# Nanobody variants against a bacterial methyltransferase DNA-binding domain

The target was a bacterial protein containing a methylated-DNA-[protein]-cysteine S-methyltransferase DNA-binding domain: MSFSSAVIDIVRSIPRGSVASYGQIAIMAGNPRGARGVVWILRSSSRKYDLPWHRVLRVDGCIALRSGDGREEQISLLEAEGVPAPAGRVDMLTYRWNPRKMQNS

The starting design was a nanobody (VHH): QVQLQESGGGLVQAGGSLRLSCAASGYISSIFFMGWYRQAPGKEREFVAAIFIHGVTEYADSVKGRFTISRDNAKNTVYLQMNSLKPEDTAVYYCAAQALGPKNHEYWGQGTQVTVSS

Co-folded model of the target and the binder:
């Protein structure tokens, strides 16, 4: 299993209304030090695989993208999912994805 | 659709060991993770352990160091090895799986009783 394919699978699985950090994705993909690799994979592969790249942020909840370089689009997409991102910061205590949490059948 | 079948529950004395199995069948190429949850009488269902499609594992704090989750990909089966069992581990243990996104469908087994006597 390649790191890239693992990152793609994990990011695709982030539910609507939740977010994850680049480091969280890297850990889950088997490379705890691979956060920069996650950034690269999202930049190079999100359109091809229709990934919810907007659900991935810095660990402090800040959007990494700069104004004019996708920041405004990411904020808009998050808020459309009910995830407030005032001034480009998400409350990670409330919105960070916990993949082991199941919604009982 | 995915079907989950648990086995291996039973009665064991405190300090003993037990191994649970959960076999998955159906459309299993779409499973993101499989795991174990448990529910004791009068308590809410709680997470025990999970193994993700890429081999990463997670454990509840209450079972770390005592329980080990593993997977046999050839048999599409997940195991929970439970060592150093305590009466507090008494519960119905459910196998669960979550489909690879975006729909995140959840699948649950019927549960298997584990009883740890003092």

The site combined a helical patch on the target, including Asp9, Ile10, Ser13 and Met28, with a C-terminal loop presenting Trp97, Pro99, Arg100, Met102 and Gln103. The binder met it with all three CDRs and several framework residues. All structures and binding effects described here were computed, not measured. Numbering is sequential along each chain rather than by an antibody scheme, and each variant was built from and compared with the working design, the best up to that point.

1. The first variant, H54S with Q98M, ranked worse than the starting design. In CDR2, His54 had touched the target's Met1, Ala6 and Ile10 and hydrogen-bonded to its Asp9, while Gln98 in CDR3 had only grazed the target's loop. Serine may have been too short to keep the histidine's contacts, but the variant could not be placed reliably, and neither replacement could be singled out.

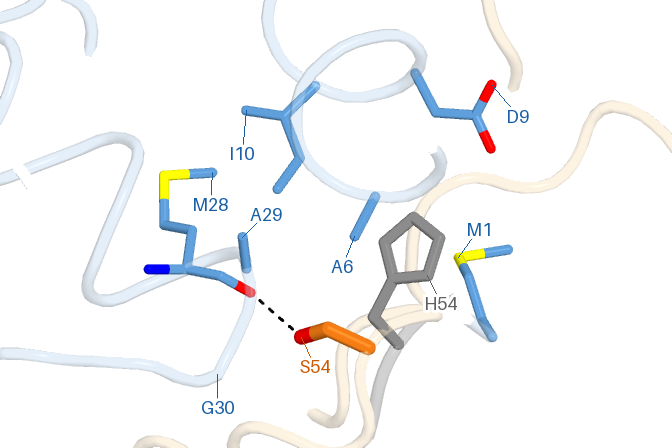
H54S near the target's Asp9, Ile10 and Met28, with the old side chain gray, the new one orange and target residues blue. Dashes in these pictures mark polar contacts in a single prediction; the text counts only contacts that most of the models share.

2. F33Y with N104Y ranked far worse. Phe33 in CDR1 had rested on the target's Pro99 and Met102, and Asn104 in CDR3 had hydrogen-bonded to the backbone of target Ser13. A hydroxyl beside nonpolar groups or a bulky ring in place of a small amide could have been responsible, but no dependable pose was available to tell.

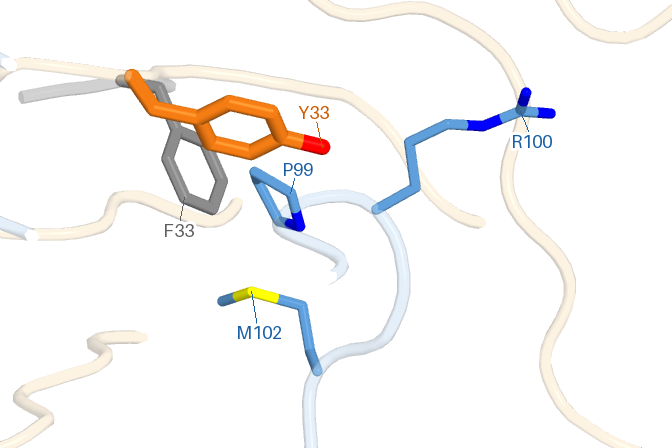
F33Y beside the target's Pro99, Arg100 and Met102.

3. The pair E58N and E106Q underperformed in silico by a wide margin. Glu58 in CDR2 had formed a salt bridge with target Arg100, and Glu106 in CDR3 had contacted target Met102 and hydrogen-bonded to the backbone of target Gln103. Both replacements removed a negative charge. Losing the salt bridge was a plausible cause, although the new binding geometry was uncertain.

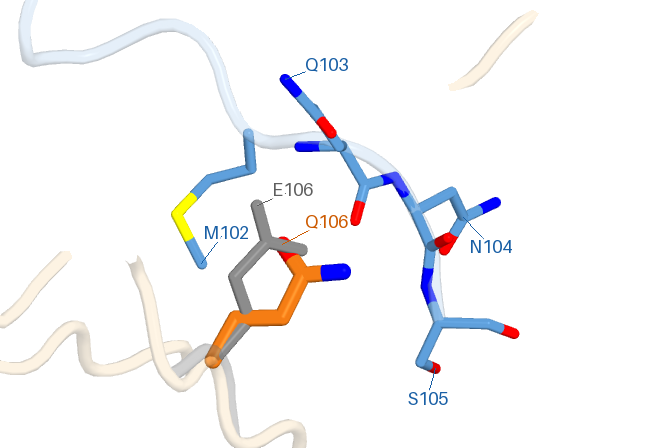
E106Q near target residues Met102 to Ser105, with the variant laid onto the earlier design's pose.

4. Combining F32I, F52Y and E106M gave a far worse ranking. Phe32 in CDR1 had sat against the target's Ile10, Ser13, Met28 and Trp97, and Phe52 in CDR2 had spanned target Met28 and Pro99. The replacements reshaped one largely nonpolar contact, added a hydroxyl to another and removed the polar side chain at binder position 106. With no trustworthy pose, their effects could not be separated.

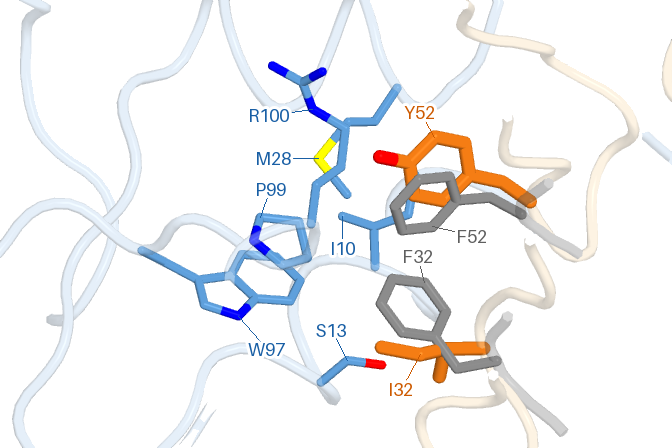
F32I and F52Y among the target's Ile10, Met28, Trp97 and Pro99.

5. F32W with H54Y also ranked far worse. Both replacements enlarged binder rings that already lay against the target's helical patch, Phe32 by Ile10 and Met28, and His54 by Ala6 and Asp9. Crowding was a reasonable inference, though the complex was too uncertain to show it.

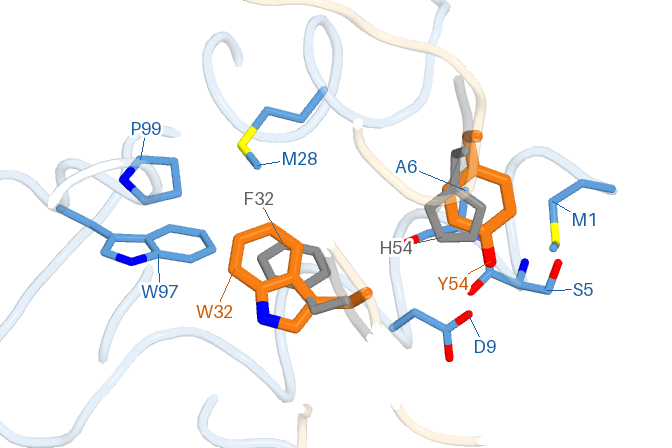
H54Y and F32W near the target's Ala6, Asp9, Met28 and Trp97, with the variant laid onto the earlier design's pose.

6. The variant carrying F32I and Y107N underperformed heavily in silico. Tyr107 in CDR3 had only brushed target Met102, so suspicion fell on Phe32, whose broad contact a short, β-branched isoleucine might not reproduce. However, Tyr107 could have supported its own loop, and no reliable pose emerged. The starting design remained the working design.

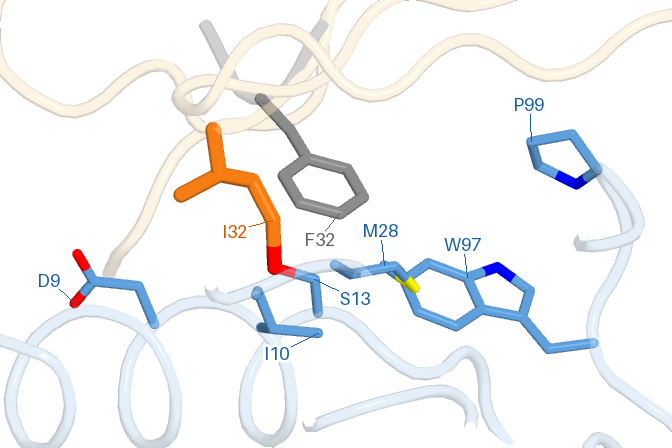
F32I facing the target's Ile10, Ser13, Met28 and Trp97.

7. E58D alone ranked far better. Aspartate kept the salt bridge with target Arg100 using a side chain one methylene shorter. The backbone of binder Tyr59 gained a hydrogen bond to the same arginine, and binder Gln98 settled against target Met102, while Phe33 lost target Pro99 and His54 lost target Ile10. The shorter acid probably drew the arginine nearer the CDR2 backbone. This variant became the working design.

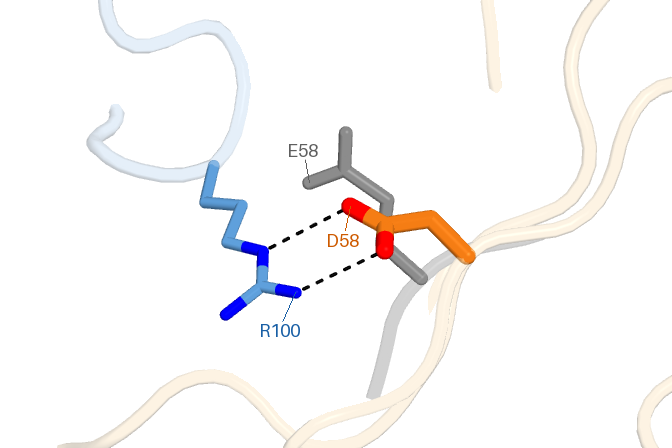
E58D beside the target's Arg100.

8. K103T with E106S, both in CDR3, outperformed the working design in silico. Neither lysine nor threonine at binder position 103 touched the target steadily. Ser106 gave up the glutamate's packing and its hydrogen bond to target Asn104, but kept the bond to the target's Gln103 backbone and added one from its own backbone to target Ser105. Binder Ala96 gained target Met102, and binder Gln98 and Asn104 gained target Gln103, although Trp108 lost target Ser105. A smaller residue may have let the target's tail lie closer, but its effect was not isolated. Both replacements were carried forward.

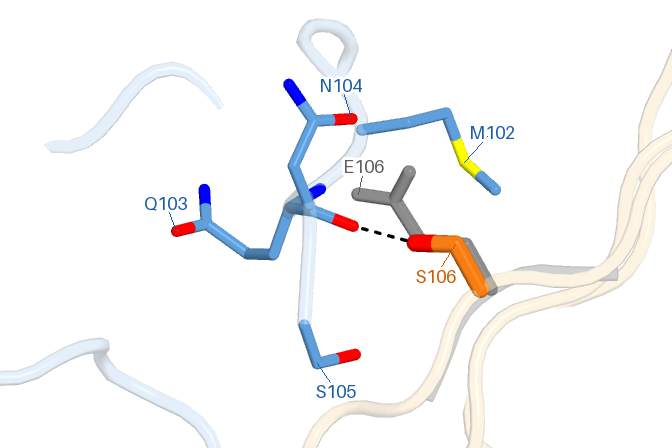
E106S alongside the target's Met102, Gln103, Asn104 and Ser105.

9. I28T, H54S and V56A together ranked better. Binder position 28 in CDR1 made no steady contact before or after. Ser54 exchanged the histidine's contacts with target Met1, Ala6 and Asp9 for a hydrogen bond to the target's Met28 backbone and contact with its Ala29. Ala56 rested on Met28, which valine had only skimmed, and binder Ile53 picked up target Met1. Smaller side chains seemed to let CDR2 settle against the helix end. Since H54S had also appeared in variant 1, its effect probably depended on the accompanying residues. All three were retained.

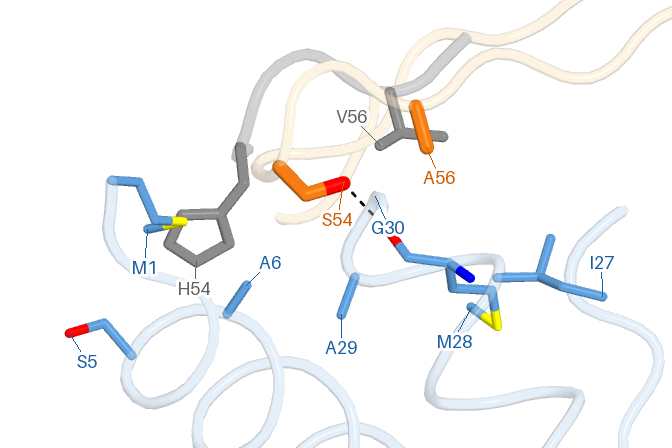
H54S and V56A near the target's Met1, Ala6, Met28 and Ala29.

10. F32I, F33V and Y107K produced a far worse ranking. Ile32 held only target Ser13, losing Ile10, Met28 and Trp97. Val33 still reached target Met102, whereas Lys107 made no steady contact. The binder also lost the contact from Ala56 to target Met28 and the backbone hydrogen bond from Gly101 to target Ser13. New contacts from Leu100 to target Arg12 and Ser106 to target Met102 apparently could not offset the thinner CDR1 packing.

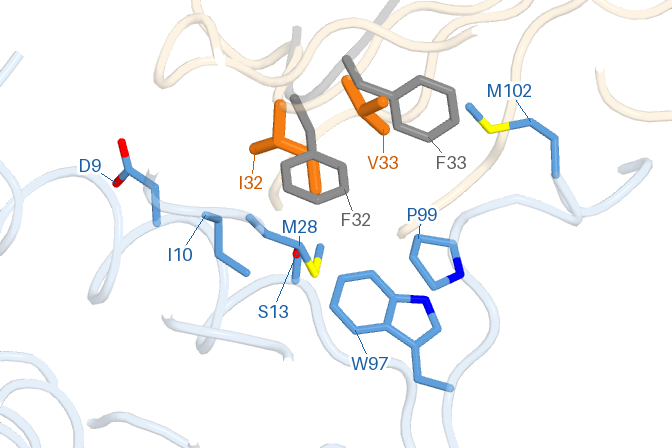
F32I and F33V near the target's Ile10, Ser13, Met28, Trp97 and Met102.

11. The combination of F32S, F52V and H105T underperformed markedly in silico. It removed both binder phenylalanines that flanked target Met28, along with the CDR3 histidine that touched target Ser105. The much smaller replacements probably left nonpolar surface uncovered, though the predicted arrangement was too uncertain to confirm this.

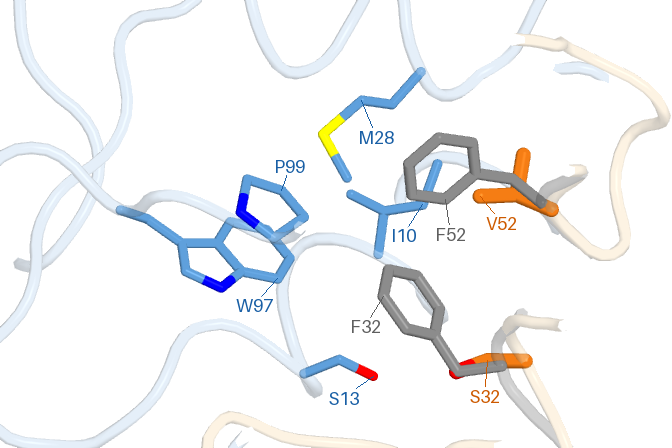
F32S and F52V near the target's Ile10, Met28, Trp97 and Pro99, with the variant laid onto the earlier design's pose.

12. F33I on its own ranked far worse. Isoleucine still touched target Met102, but the neighboring Phe32 lost target Ile10 and Met28, and binder Gly101 lost its hydrogen bond to target Ser13. The phenyl ring therefore seemed to help position the surrounding loops, a role that hydrophobicity alone did not fill.

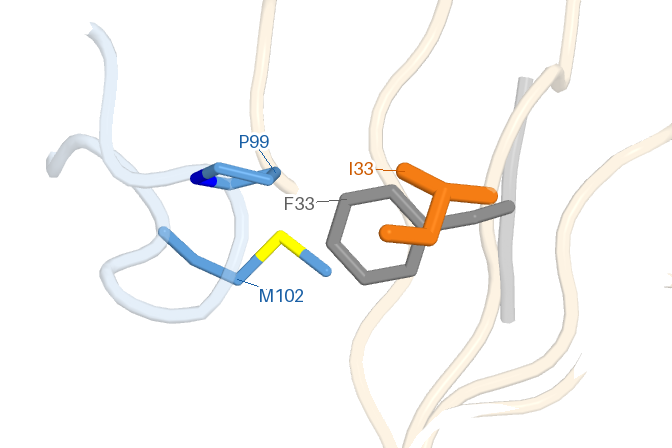
F33I beside the target's Pro99 and Met102.

13. F32L with L100I outperformed the working design in silico. Leu32 kept the target's Ile10 and Trp97, gave up Ser13 and Met28, and gained Asp9. Ile100 in CDR3 lay against target Asp9, as leucine had. Binder Phe33 regained target Pro99, and binder Pro102 reached target Arg12. Leucine branches farther from the backbone than isoleucine, which may have suited position 32, but the credit belonged to the pair. Both entered the working design.

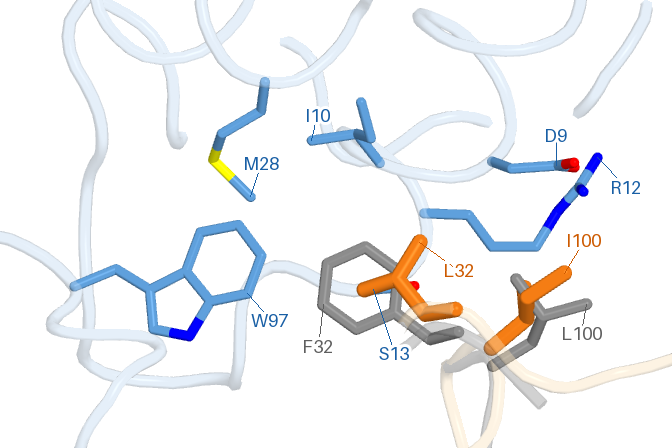
F32L and L100I near the target's Asp9, Ile10, Arg12 and Trp97.

14. The single replacement I100Q ranked far worse. Isoleucine had pressed against target Asp9, whereas glutamine only grazed Asp9 and Ser13. Binder Pro102 lost target Arg12, although Ala96 gained a contact with target Met102. Despite the charged residue opposite, this position appeared to need compact nonpolar bulk more than a flexible amide.

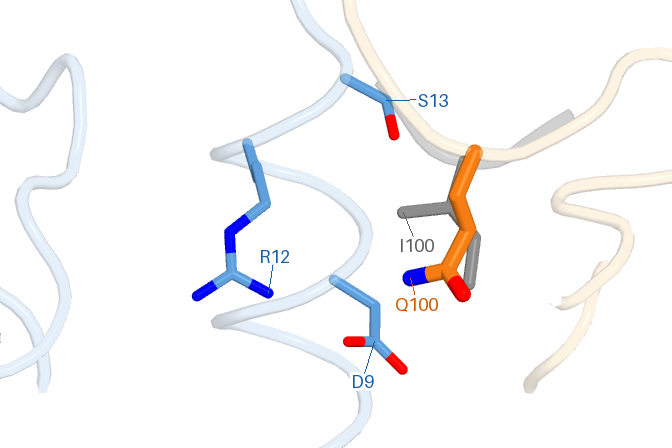
I100Q near the target's Asp9, Arg12 and Ser13.

15. Y59P with A99M ranked about level with the working design. Pro59 in CDR2 preserved the backbone hydrogen bond to target Arg100, presumably through the carbonyl, which proline retains. Met99 in CDR3 approached target Ser13 as lightly as alanine had. Contacts from Ala56 to target Met28 and from Pro102 to target Arg12 disappeared without an evident cost. Neither replacement was kept.

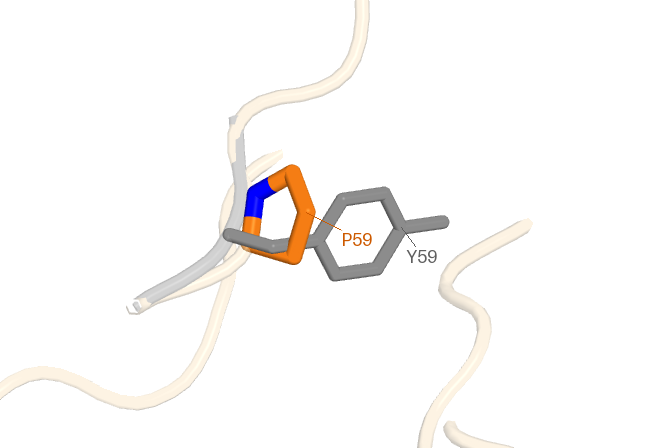
Y59P, with no target residue close enough to be drawn.

16. N104L left the ranking essentially unchanged. Leucine maintained the asparagine's contact with target Gln103 and also reached target Ser13 and Pro15. The contacts did not explain why this extra packing brought no gain, and the replacement was not adopted.

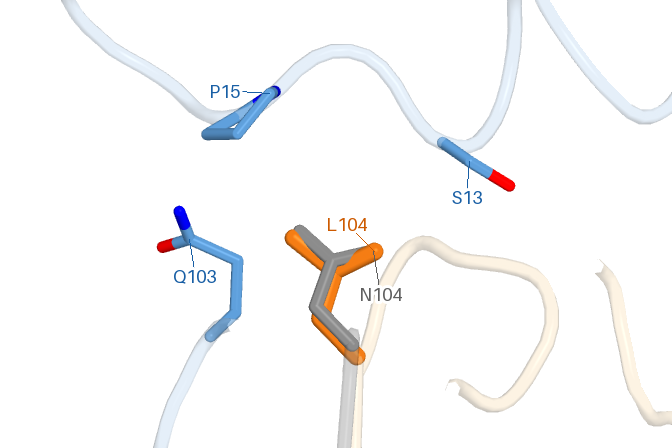
N104L among the target's Ser13, Pro15 and Gln103.

The best design overall was variant 13, which carried I28T, F32L, H54S, V56A, E58D, L100I, K103T and E106S. It ranked far better than the starting design, and its interface was predicted with confidence.

Final sequence: QVQLQESGGGLVQAGGSLRLSCAASGYTSSILFMGWYRQAPGKEREFVAAIFISGATDYADSVKGRFTISRDNAKNTVYLQMNSLKPEDTAVYYCAAQAIGPTNHSYWGQGTQVTVSS

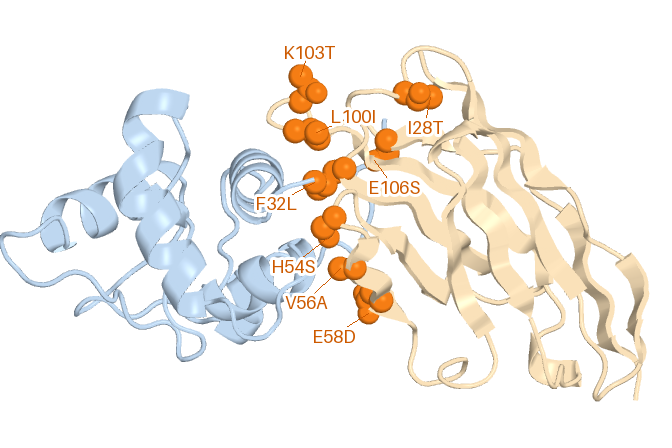
The final complex, with the target pale blue, the binder pale orange and side chains that differ from the start shown as orange spheres.

Along the target's C-terminal loop, the predictions favored a short acid at binder position 58 to pair with Arg100, which was also held by Tyr37, Phe47 and the backbone at position 59. They favored phenylalanine at position 33 over target Pro99 and Met102, with Tyr37, Gln98 and Trp108 also surrounding that methionine. A small polar serine at position 106 suited the backbone of the target's tail.

On the helical patch, the predictions favored leucine or phenylalanine at binder position 32 against target Ile10 and Trp97, and a branched nonpolar residue at position 100 against target Asp9, next to the Gly101 backbone bond to target Ser13. Around target Met28, they favored keeping Phe52 with small residues at positions 54 and 56. The preferences at 32, 52, 54, 56 and 106 came from combined replacements and were less certain.

The clearest things to avoid were isoleucine at binder position 33 and glutamine at position 100, each of which ranked far worse alone. Variants with isoleucine, serine or tryptophan at 32, or without the charge at 58, also ranked far worse, though always alongside other changes. Larger nonpolar side chains at binder positions 99 and 104 offered no predicted advantage.